Student: The site on Streptomyces chorismate mutase is largely helical, with leucines and a valine lying among arginines and a few acidic and amide groups. How does a binder cover the greasy parts without stranding the polar ones?

The target is: MSPSRQTHPAGTEPHSRIASIDSAIIDLLHQRRGAMAELADLRRAGRAPRVQLARENEVVRRYSEELGDSGTRLALLLLRDDPN

The starting minibinder is: MTIKEIAKLVEERVKELEKMSDEERKKKIKEYAKEIAKKLKEEGYELNSDLYEDLVKEVKELVYGYPTKKAGELFIIANELLQALEEEFEKEAA

Modelled complex:
């Protein structure tokens, strides 16, 4: 499956466009989880230590800035579920 | 004291820090990190990475127990205090 599935034909019925967007979001969440697993492996190998806490704060700040309180919820959910 | 009890001490300091100005908070974070490291040593803990990771986990669980907006505010400050605490652990691991 491609990393991005952002296909939005012009004039597509709104329910179909939302479904396509949701599929793309899910695909990006899988990709994010994979990238986080790679970071966890690097941390176990001693190659990416405490920088993670600063990066966590960057994620919370960015999601909150872009999406408000809903962004904060999403960021905390993602960070709680990230592989270690 | 157990790690869970130390985590509650950390949580209390995080709540105090949240009420401070940015300038005062930066100074107090350093002071609180030294206080917490000293407390852990007084309680007989070896300041190593396993202990640090256990403490981080316990602190995060306490923060996640707050309503989302408050949890977000405390999460950021908790990580700043925990980063300062990690620096104290590194000094003791020499």
């Amino acid at each position: 499956m491609s990393p991005s599935r952002q296909t939005h034909p012009a004039g597509t019925e709104p329910h179909s466009r939302i479904a396509s967007i949701d599929s793309a979001i899910i695909d990006l969440l899988h990709q994010r989880r994979g990238a986080m697993a790679e970071l966890a492996d690097l941390r176990r190998a001693g190659r990416a230590p405490r920088v993670q806490l600063a990066r966590e704060n960057e994620v919370v700040r960015r999601y909150s800035e872009e999406l408000g309180d809903s962004g904060t919820r999403l960021a905390l959910l993602l960070l709680r579920d990230d592989p270690n | 004291m157990t790690i869970k009890e130390i985590a509650k001490l950390v949580e209390e300091r995080v709540k105090e820090l949240e009420k401070m100005s940015d300038e005062e908070r930066k100074k107090k974070i350093k002071e609180y990190a030294k206080e917490i490291a000293k407390k852990l040593k007084e309680e007989g803990y070896e300041l190593n990475s396993d202990l640090y990771e256990d403490l981080v986990k316990e602190v995060k669980e306490l923060v996640y127990g707050y309503p989302t907006k408050k949890a977000g505010e405390l999460f950021i400050i908790a990580n700043e205090l925990l980063q300062a605490l990690e620096e104290e652990f590194e000094k003791e691991a020499a």

Tutor: All structures and outcomes here are computed predictions, untested by experiment. Each step changes binder residues in the parent, the best design so far; the partners they touch belong to the target.

Student: Take Lys69 to Met, Ala71 to Lys, Glu80 to Tyr and Glu86 to Leu. Glu80 forms a salt bridge with target Arg61; the others touch little. Does this retain, exceed or fall short of the parent's binding?

Tutor: It is predicted to fall far short. Tyr80 hydrogen-bonds to Arg61, and Lys71 and Leu86 gain packing. Losing the charge pair may outweigh that, though no change is isolated.

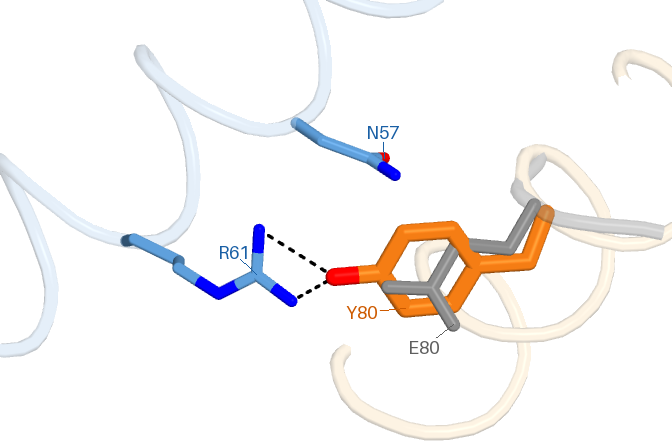
Glu80 to Tyr beside target Asn57 and Arg61, with the old side chain gray, the new orange and the target blue. Here and below, any dashes link polar atoms that lie close in one sampled model; the text counts only contacts that most of the models share.

Student: Can I order Ser49 to Ile and Gln83 to Met without losing binding? Ser49 has no steady partner, while Gln83 rests on target Leu53 and Ala54.

Tutor: Yes, predicted binding improves, and this becomes the parent. Ile49 meets target Arg47 and Pro49, Met83 adds Arg50, and binder Tyr52 and Glu86 join in nearby. The greasier side chains probably help seat this end.

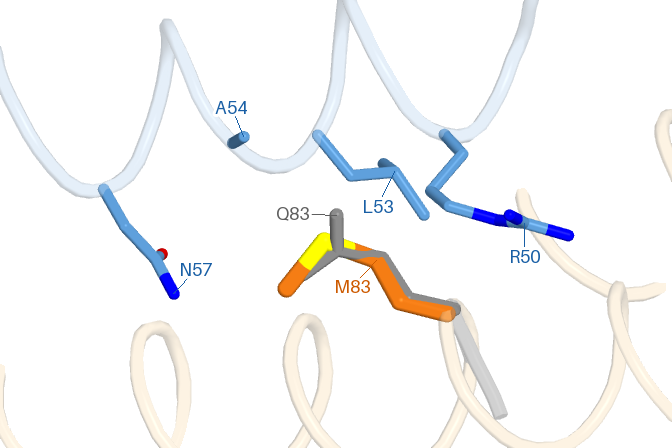
Gln83 to Met beside target Arg50, Leu53, Ala54 and Asn57.

Student: Do Phe75 to Asn, Ile76 to His, Asn79 to Leu and Glu80 to Tyr tighten or loosen the complex? Phe75 covers target Glu56, Val60, Leu76 and Leu79; Ile76 covers Asn57, Val60 and Arg61; Asn79 hydrogen-bonds to Glu56, Asn57 and the Leu53 backbone.

Tutor: They loosen the modelled complex greatly, leaving no reliable placement. Swapping greasy and polar groups probably mismatches both kinds of surface.

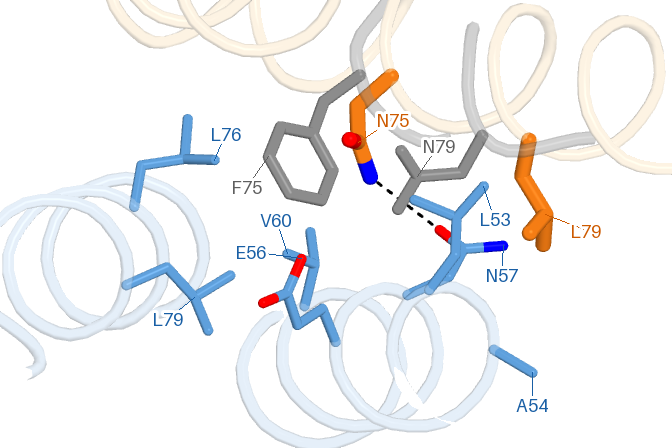
Asn79 to Leu and Phe75 to Asn with target Leu53, Glu56, Asn57 and Val60.

Student: Do Lys60 to Tyr, Phe75 to Leu, Ile76 to His and Glu90 to Tyr compromise recognition? Lys60 pairs with target Glu56 and Glu90 with Arg50, while the others cover Val60.

Tutor: Yes, predicted recognition suffers severely, and the binder's position becomes uncertain. Disturbing central packing while removing salt bridges is a plausible cause.

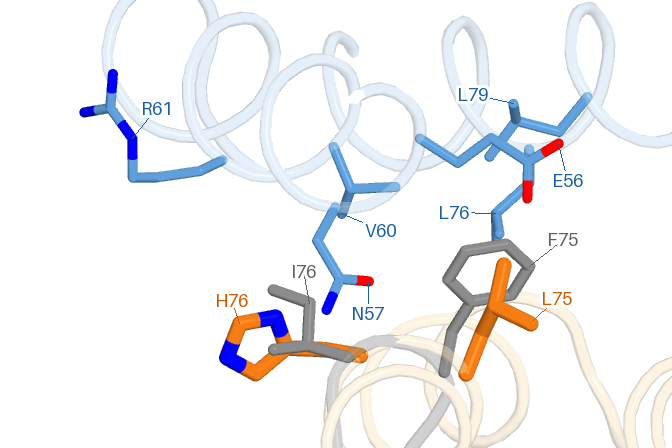
Phe75 to Leu and Ile76 to His with target Val60, Arg61, Leu76 and Leu79.

Student: Do Thr68 to Asp, Lys69 to Arg, Ile76 to Leu and Glu87 to Gln sacrifice strength? Their respective partners include target Arg73, Asp69 (faintly), Val60 and Arg50.

Tutor: No, predicted strength is preserved, and the parent stays. Asp68 adds a salt bridge to Arg73. The new leucine keeps isoleucine's contacts, suggesting that a similar aliphatic group suffices.

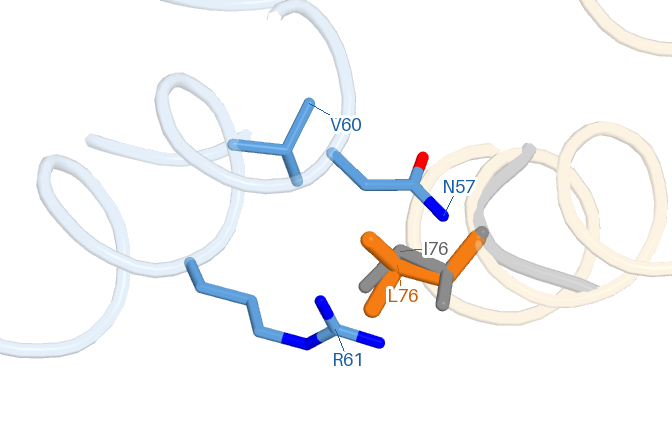
Ile76 to Leu beside target Asn57, Val60 and Arg61.

Student: How does affinity respond to Phe75 to Tyr and Ala78 to Gly? Phe75 lies between target Glu56 and the greasy patch; Ala78 has no partner.

Tutor: Predicted affinity holds steady, so neither is kept. Tyr75 retains the ring's packing and hydrogen-bonds to Glu56, perhaps offset by binder Tyr64 leaving target Leu76.

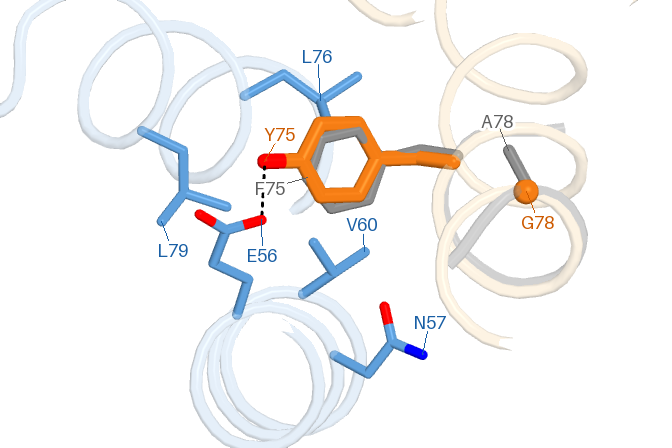
Phe75 to Tyr and Ala78 to Gly with target Glu56, Val60, Leu76 and Leu79.

Student: Consider Glu53 to Lys, Tyr64 to Lys, Asn79 to Asp and Glu80 to Asp. Their respective partners include target Arg47, Arg80, Glu56 and Arg61. How does binding compare with the parent's?

Tutor: It falls far short in the prediction, with no trustworthy arrangement. Repulsion is plausible: the lysines would face arginines, and Asp79 a glutamate.

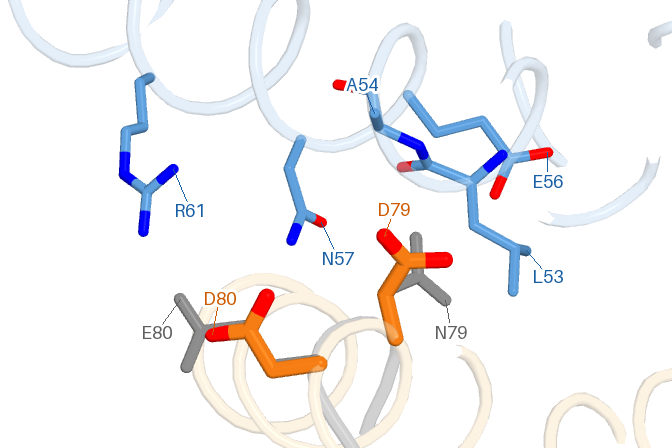
Asn79 to Asp and Glu80 to Asp, overlaid on the parent's pose, with target Glu56, Asn57 and Arg61.

Student: Can I make Glu86 to Val and Glu87 to Arg without losing binding? Both touch target Arg50, and Glu86 pairs with its charge.

Tutor: Yes, binding is expected to hold steady; the parent stays. Neither replacement keeps a lasting contact, so these interactions seem dispensable here.

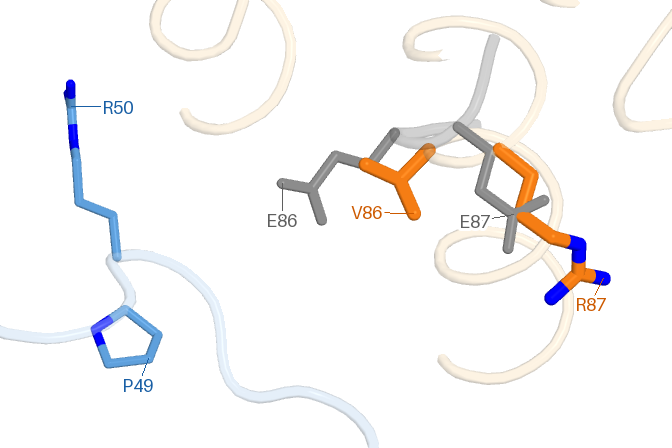
Glu86 to Val and Glu87 to Arg with target Pro49 and Arg50.

Student: Do Glu61 to Gln, Ala71 to Gln, Phe75 to Trp and Glu90 to Asp tighten or loosen things? Glu61 pairs with target Arg80, Glu90 with Arg50, and Phe75 covers the greasy patch that Ala71 grazes.

Tutor: They loosen the modelled complex. Asp90 keeps its bridge, but Gln61 loses Arg80 and Trp75 misses Val60. The lost charge or an oversized ring could be responsible.

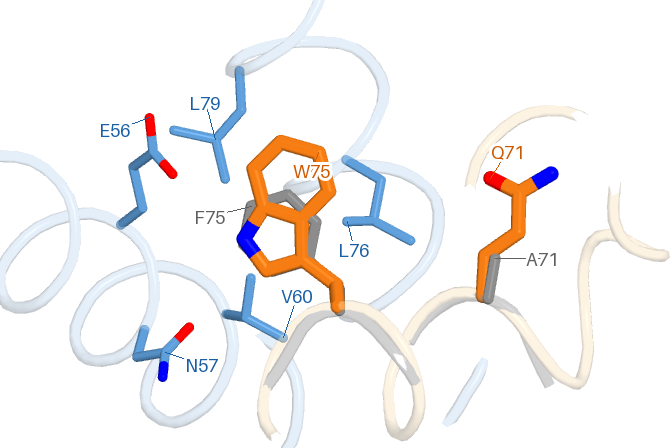
Phe75 to Trp and Ala71 to Gln with target Glu56, Val60, Leu76 and Leu79.

Student: Do Tyr52 to Val, Ile76 to Ala, Glu80 to His and Glu86 to Lys compromise recognition? Tyr52 and Glu86 touch target Pro49; Ile76 and Glu80 share Arg61.

Tutor: Yes, predicted recognition is compromised. Ala76 keeps its backbone hydrogen bond to Asn57 but loses its packing, and His80 trades Arg61 for Asn57. New contacts around target Arg50 and Val51 apparently cannot compensate.

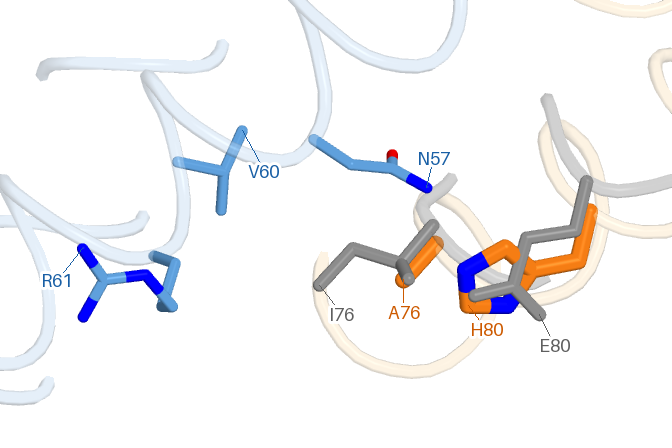
Ile76 to Ala and Glu80 to His with target Asn57, Val60 and Arg61.

Student: Do Ile49 to Thr, Lys60 to His, Ile76 to Trp and Glu80 to Gln sacrifice strength? Their respective partners include target Pro49, Glu56, Val60 and Arg61.

Tutor: Yes, much predicted strength is lost. Those contacts fade or vanish, and binder Asn79 loses hydrogen bonds to Leu53 and Glu56. Tryptophan may be too bulky to let the helix settle.

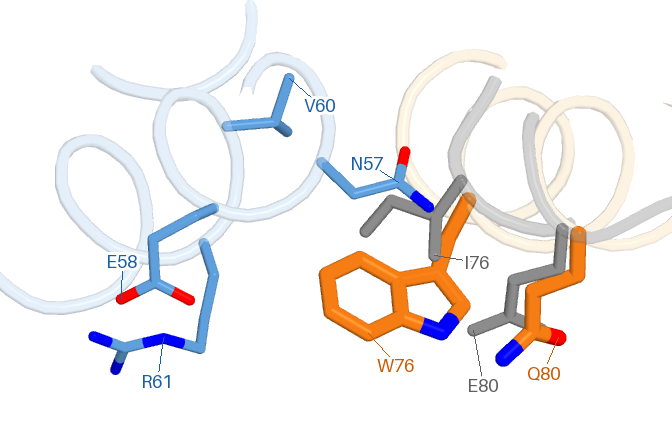
Ile76 to Trp and Glu80 to Gln with target Asn57, Val60 and Arg61.

Student: What happens to affinity with Glu61 to Lys, Glu80 to Pro, Glu86 to Asn and Glu87 to Lys? These acids meet target Arg80, Arg61 and Arg50.

Tutor: Predicted affinity falls. Their arginine contacts disappear, along with packing around target Pro49. A more positive binder probably suits this surface poorly, and proline may strain the helix.

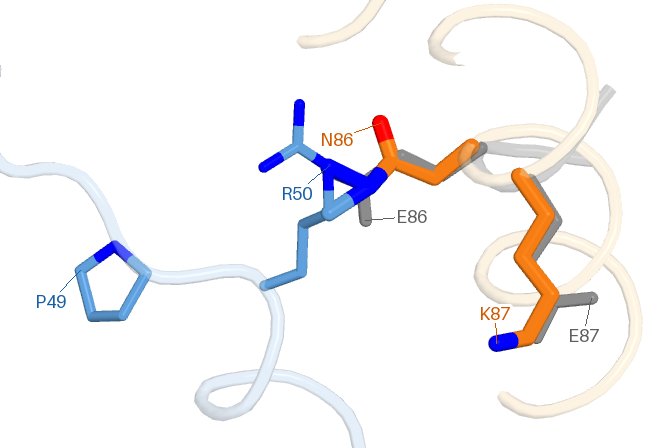
Glu86 to Asn and Glu87 to Lys with target Pro49 and Arg50.

Student: Take Glu61 to Tyr, Phe75 to Thr, Ile76 to Thr and Asn79 to Trp. Glu61 pairs with target Arg80, and the rest surround Asn57 and Val60. Is the parent's binding matched, exceeded or missed?

Tutor: Predicted binding falls far short, without a dependable pose. The threonines probably cover too little, while tryptophan cannot reproduce asparagine's hydrogen bonds.

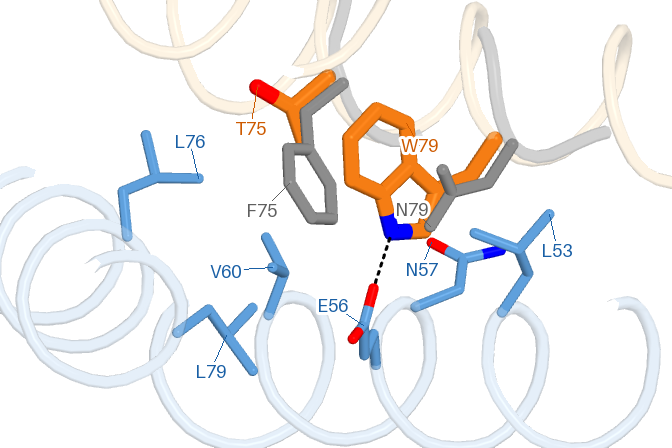
Asn79 to Trp and Phe75 to Thr with target Leu53, Glu56, Asn57 and Val60.

Student: Can I order Tyr52 to His, Glu73 to Arg, Phe75 to Tyr and Glu86 to Asp without losing binding? Tyr52 touches target Pro49, Phe75 the greasy patch and Glu86 Arg50; Glu73 is free.

Tutor: Yes, predicted binding improves, making this the parent. His52 keeps Pro49, Asp86 bridges to Arg50, and Arg73 of the binder stays free. Tyr75 hydrogen-bonds to target Glu56, and binder Thr68 to target Arg73. Tyr75 brings no gain alongside Gly78, so the combination may matter.

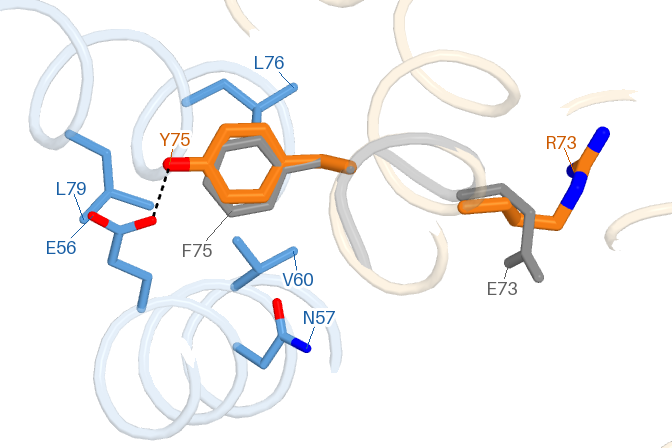
Phe75 to Tyr and Glu73 to Arg with target Glu56, Val60, Leu76 and Leu79.

Student: Do Leu51 to Val and Ala93 to Asn, both lacking steady partners, tighten or loosen the complex?

Tutor: Neither; the modelled complex fares about the same, and the parent stays. Both replacements remain off the interface.

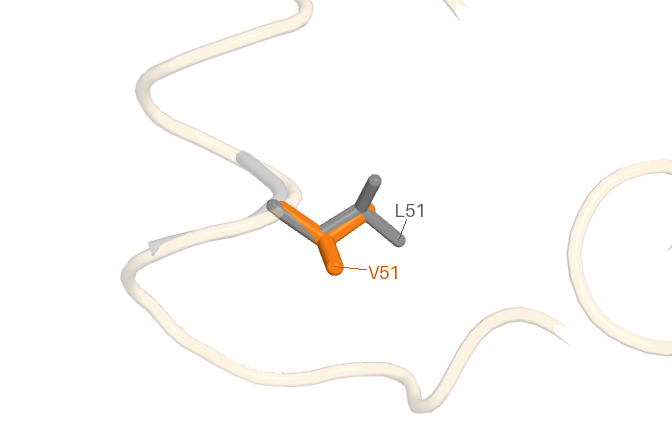
Leu51 to Val, with no target residue close enough to draw.

Student: Do Ile49 to Val, Tyr66 to Phe, Leu82 to Thr and Glu87 to Tyr compromise recognition? Ile49 covers target Arg47 and Pro49, Tyr66 is free, Leu82 grazes Leu53, and Glu87 now bridges to Arg50.

Tutor: Yes, predicted recognition suffers badly. Val49 misses Pro49 and Tyr87 loses the bridge, while binder Tyr75 loses packing against Glu56 and Asn79 its bond to Leu53. The helix may shift, but the contacts hardly explain so large a drop.

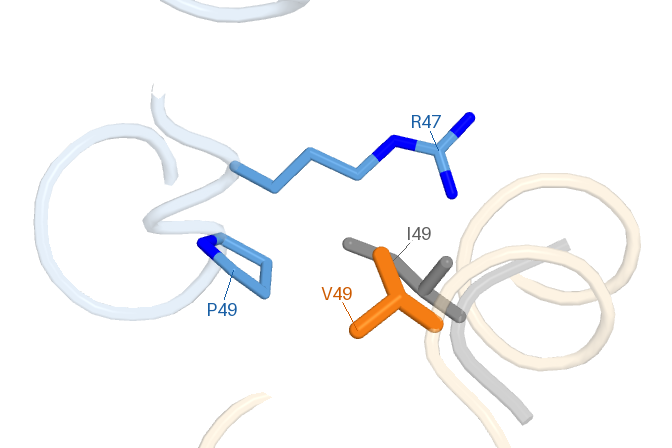
Ile49 to Val beside target Arg47 and Pro49.

Student: Do Glu46 to Pro and Ala84 to Gly sacrifice strength? Neither residue steadily touches the target.

Tutor: No, computed strength is preserved, probably because neither replacement does either. The parent stays.

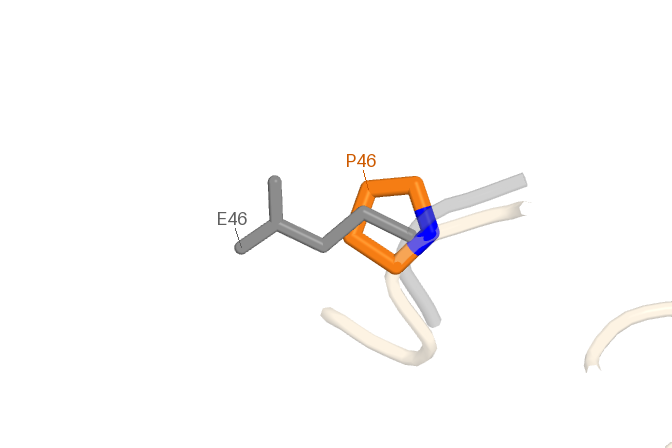
Glu46 to Pro, with no target residue within drawing range.

Student: How does affinity respond to Gly65 to Lys and Lys70 to Leu, also without partners?

Tutor: Predicted affinity holds steady, and neither is kept. The new side chains find no lasting contact.

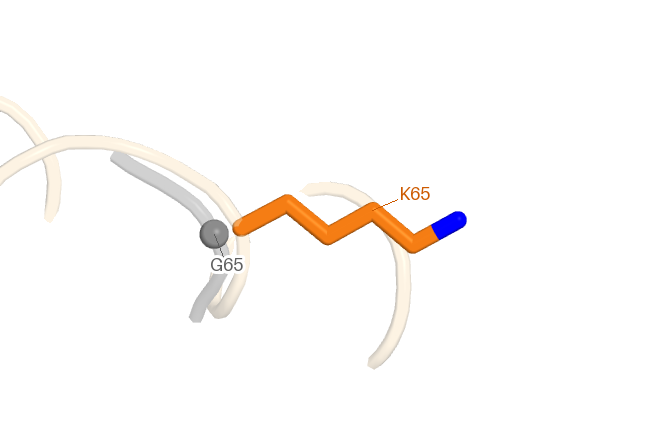
Gly65 to Lys, with no target residue near enough to show.

Student: Thr68 lies against target Thr72 and hydrogen-bonds to Arg73, while Ala71 brushes Leu76. Do Thr68 to Asn and Ala71 to Asp retain, exceed or fall short of the parent's binding?

Tutor: They fall short in the prediction. Asn68 disengages, Asp71 only skims target Ser64 and Thr72, and binder Lys69 loses its bridge to Asp69. A charge beside the greasy patch may displace this end.

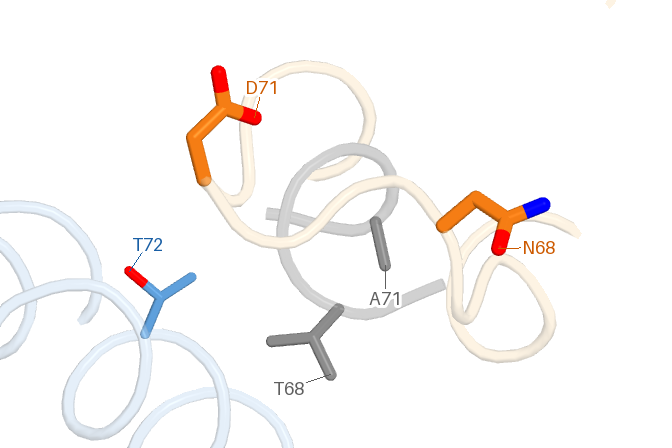
Thr68 to Asn and Ala71 to Asp near target Thr72, with the parent overlaid on the new pose.

Student: Which design is best overall?

Tutor: The one carrying Ser49 to Ile, Gln83 to Met, Tyr52 to His, Glu73 to Arg, Phe75 to Tyr and Glu86 to Asp. It is predicted to be far better than the start, with a confidently modelled interface.

Its sequence is: MTIKEIAKLVEERVKELEKMSDEERKKKIKEYAKEIAKKLKEEGYELNIDLHEDLVKEVKELVYGYPTKKAGRLYIIANELLMALDEEFEKEAA

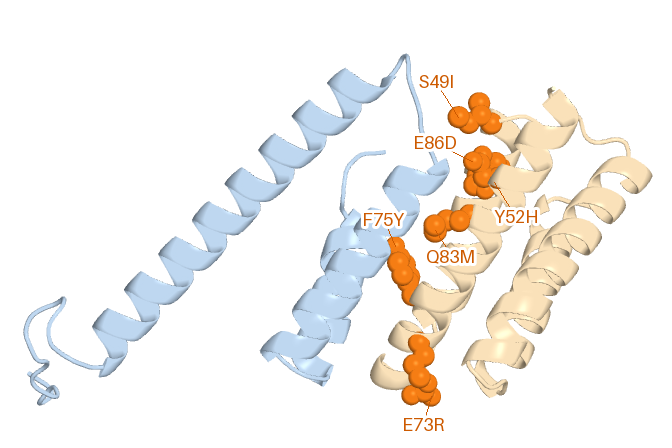
The final complex, with the target pale blue, the binder pale orange and side chains differing from the start as orange spheres.

Student: What does this target want from a binder?

Tutor: The predictions favor a central helix with Phe or Tyr at binder position 75, Ile or Leu at 76, hydrogen-bonding Asn at 79, and Glu at 80 facing target Arg61. Ile49 and Met83 together extend the packing around target Pro49 and Arg50, while Thr68 touches the other end. Around these, binder acids such as Glu53 and Glu61 meet arginines, and Lys60 meets Glu56, though the acids at 86 and 87 can be dispensable.

They disfavor small polar residues or tryptophan at 75 and 76, replacing Asn79 or Glu80, and lysines facing the target's arginines. Since the changes come in groups, each preference remains an inference.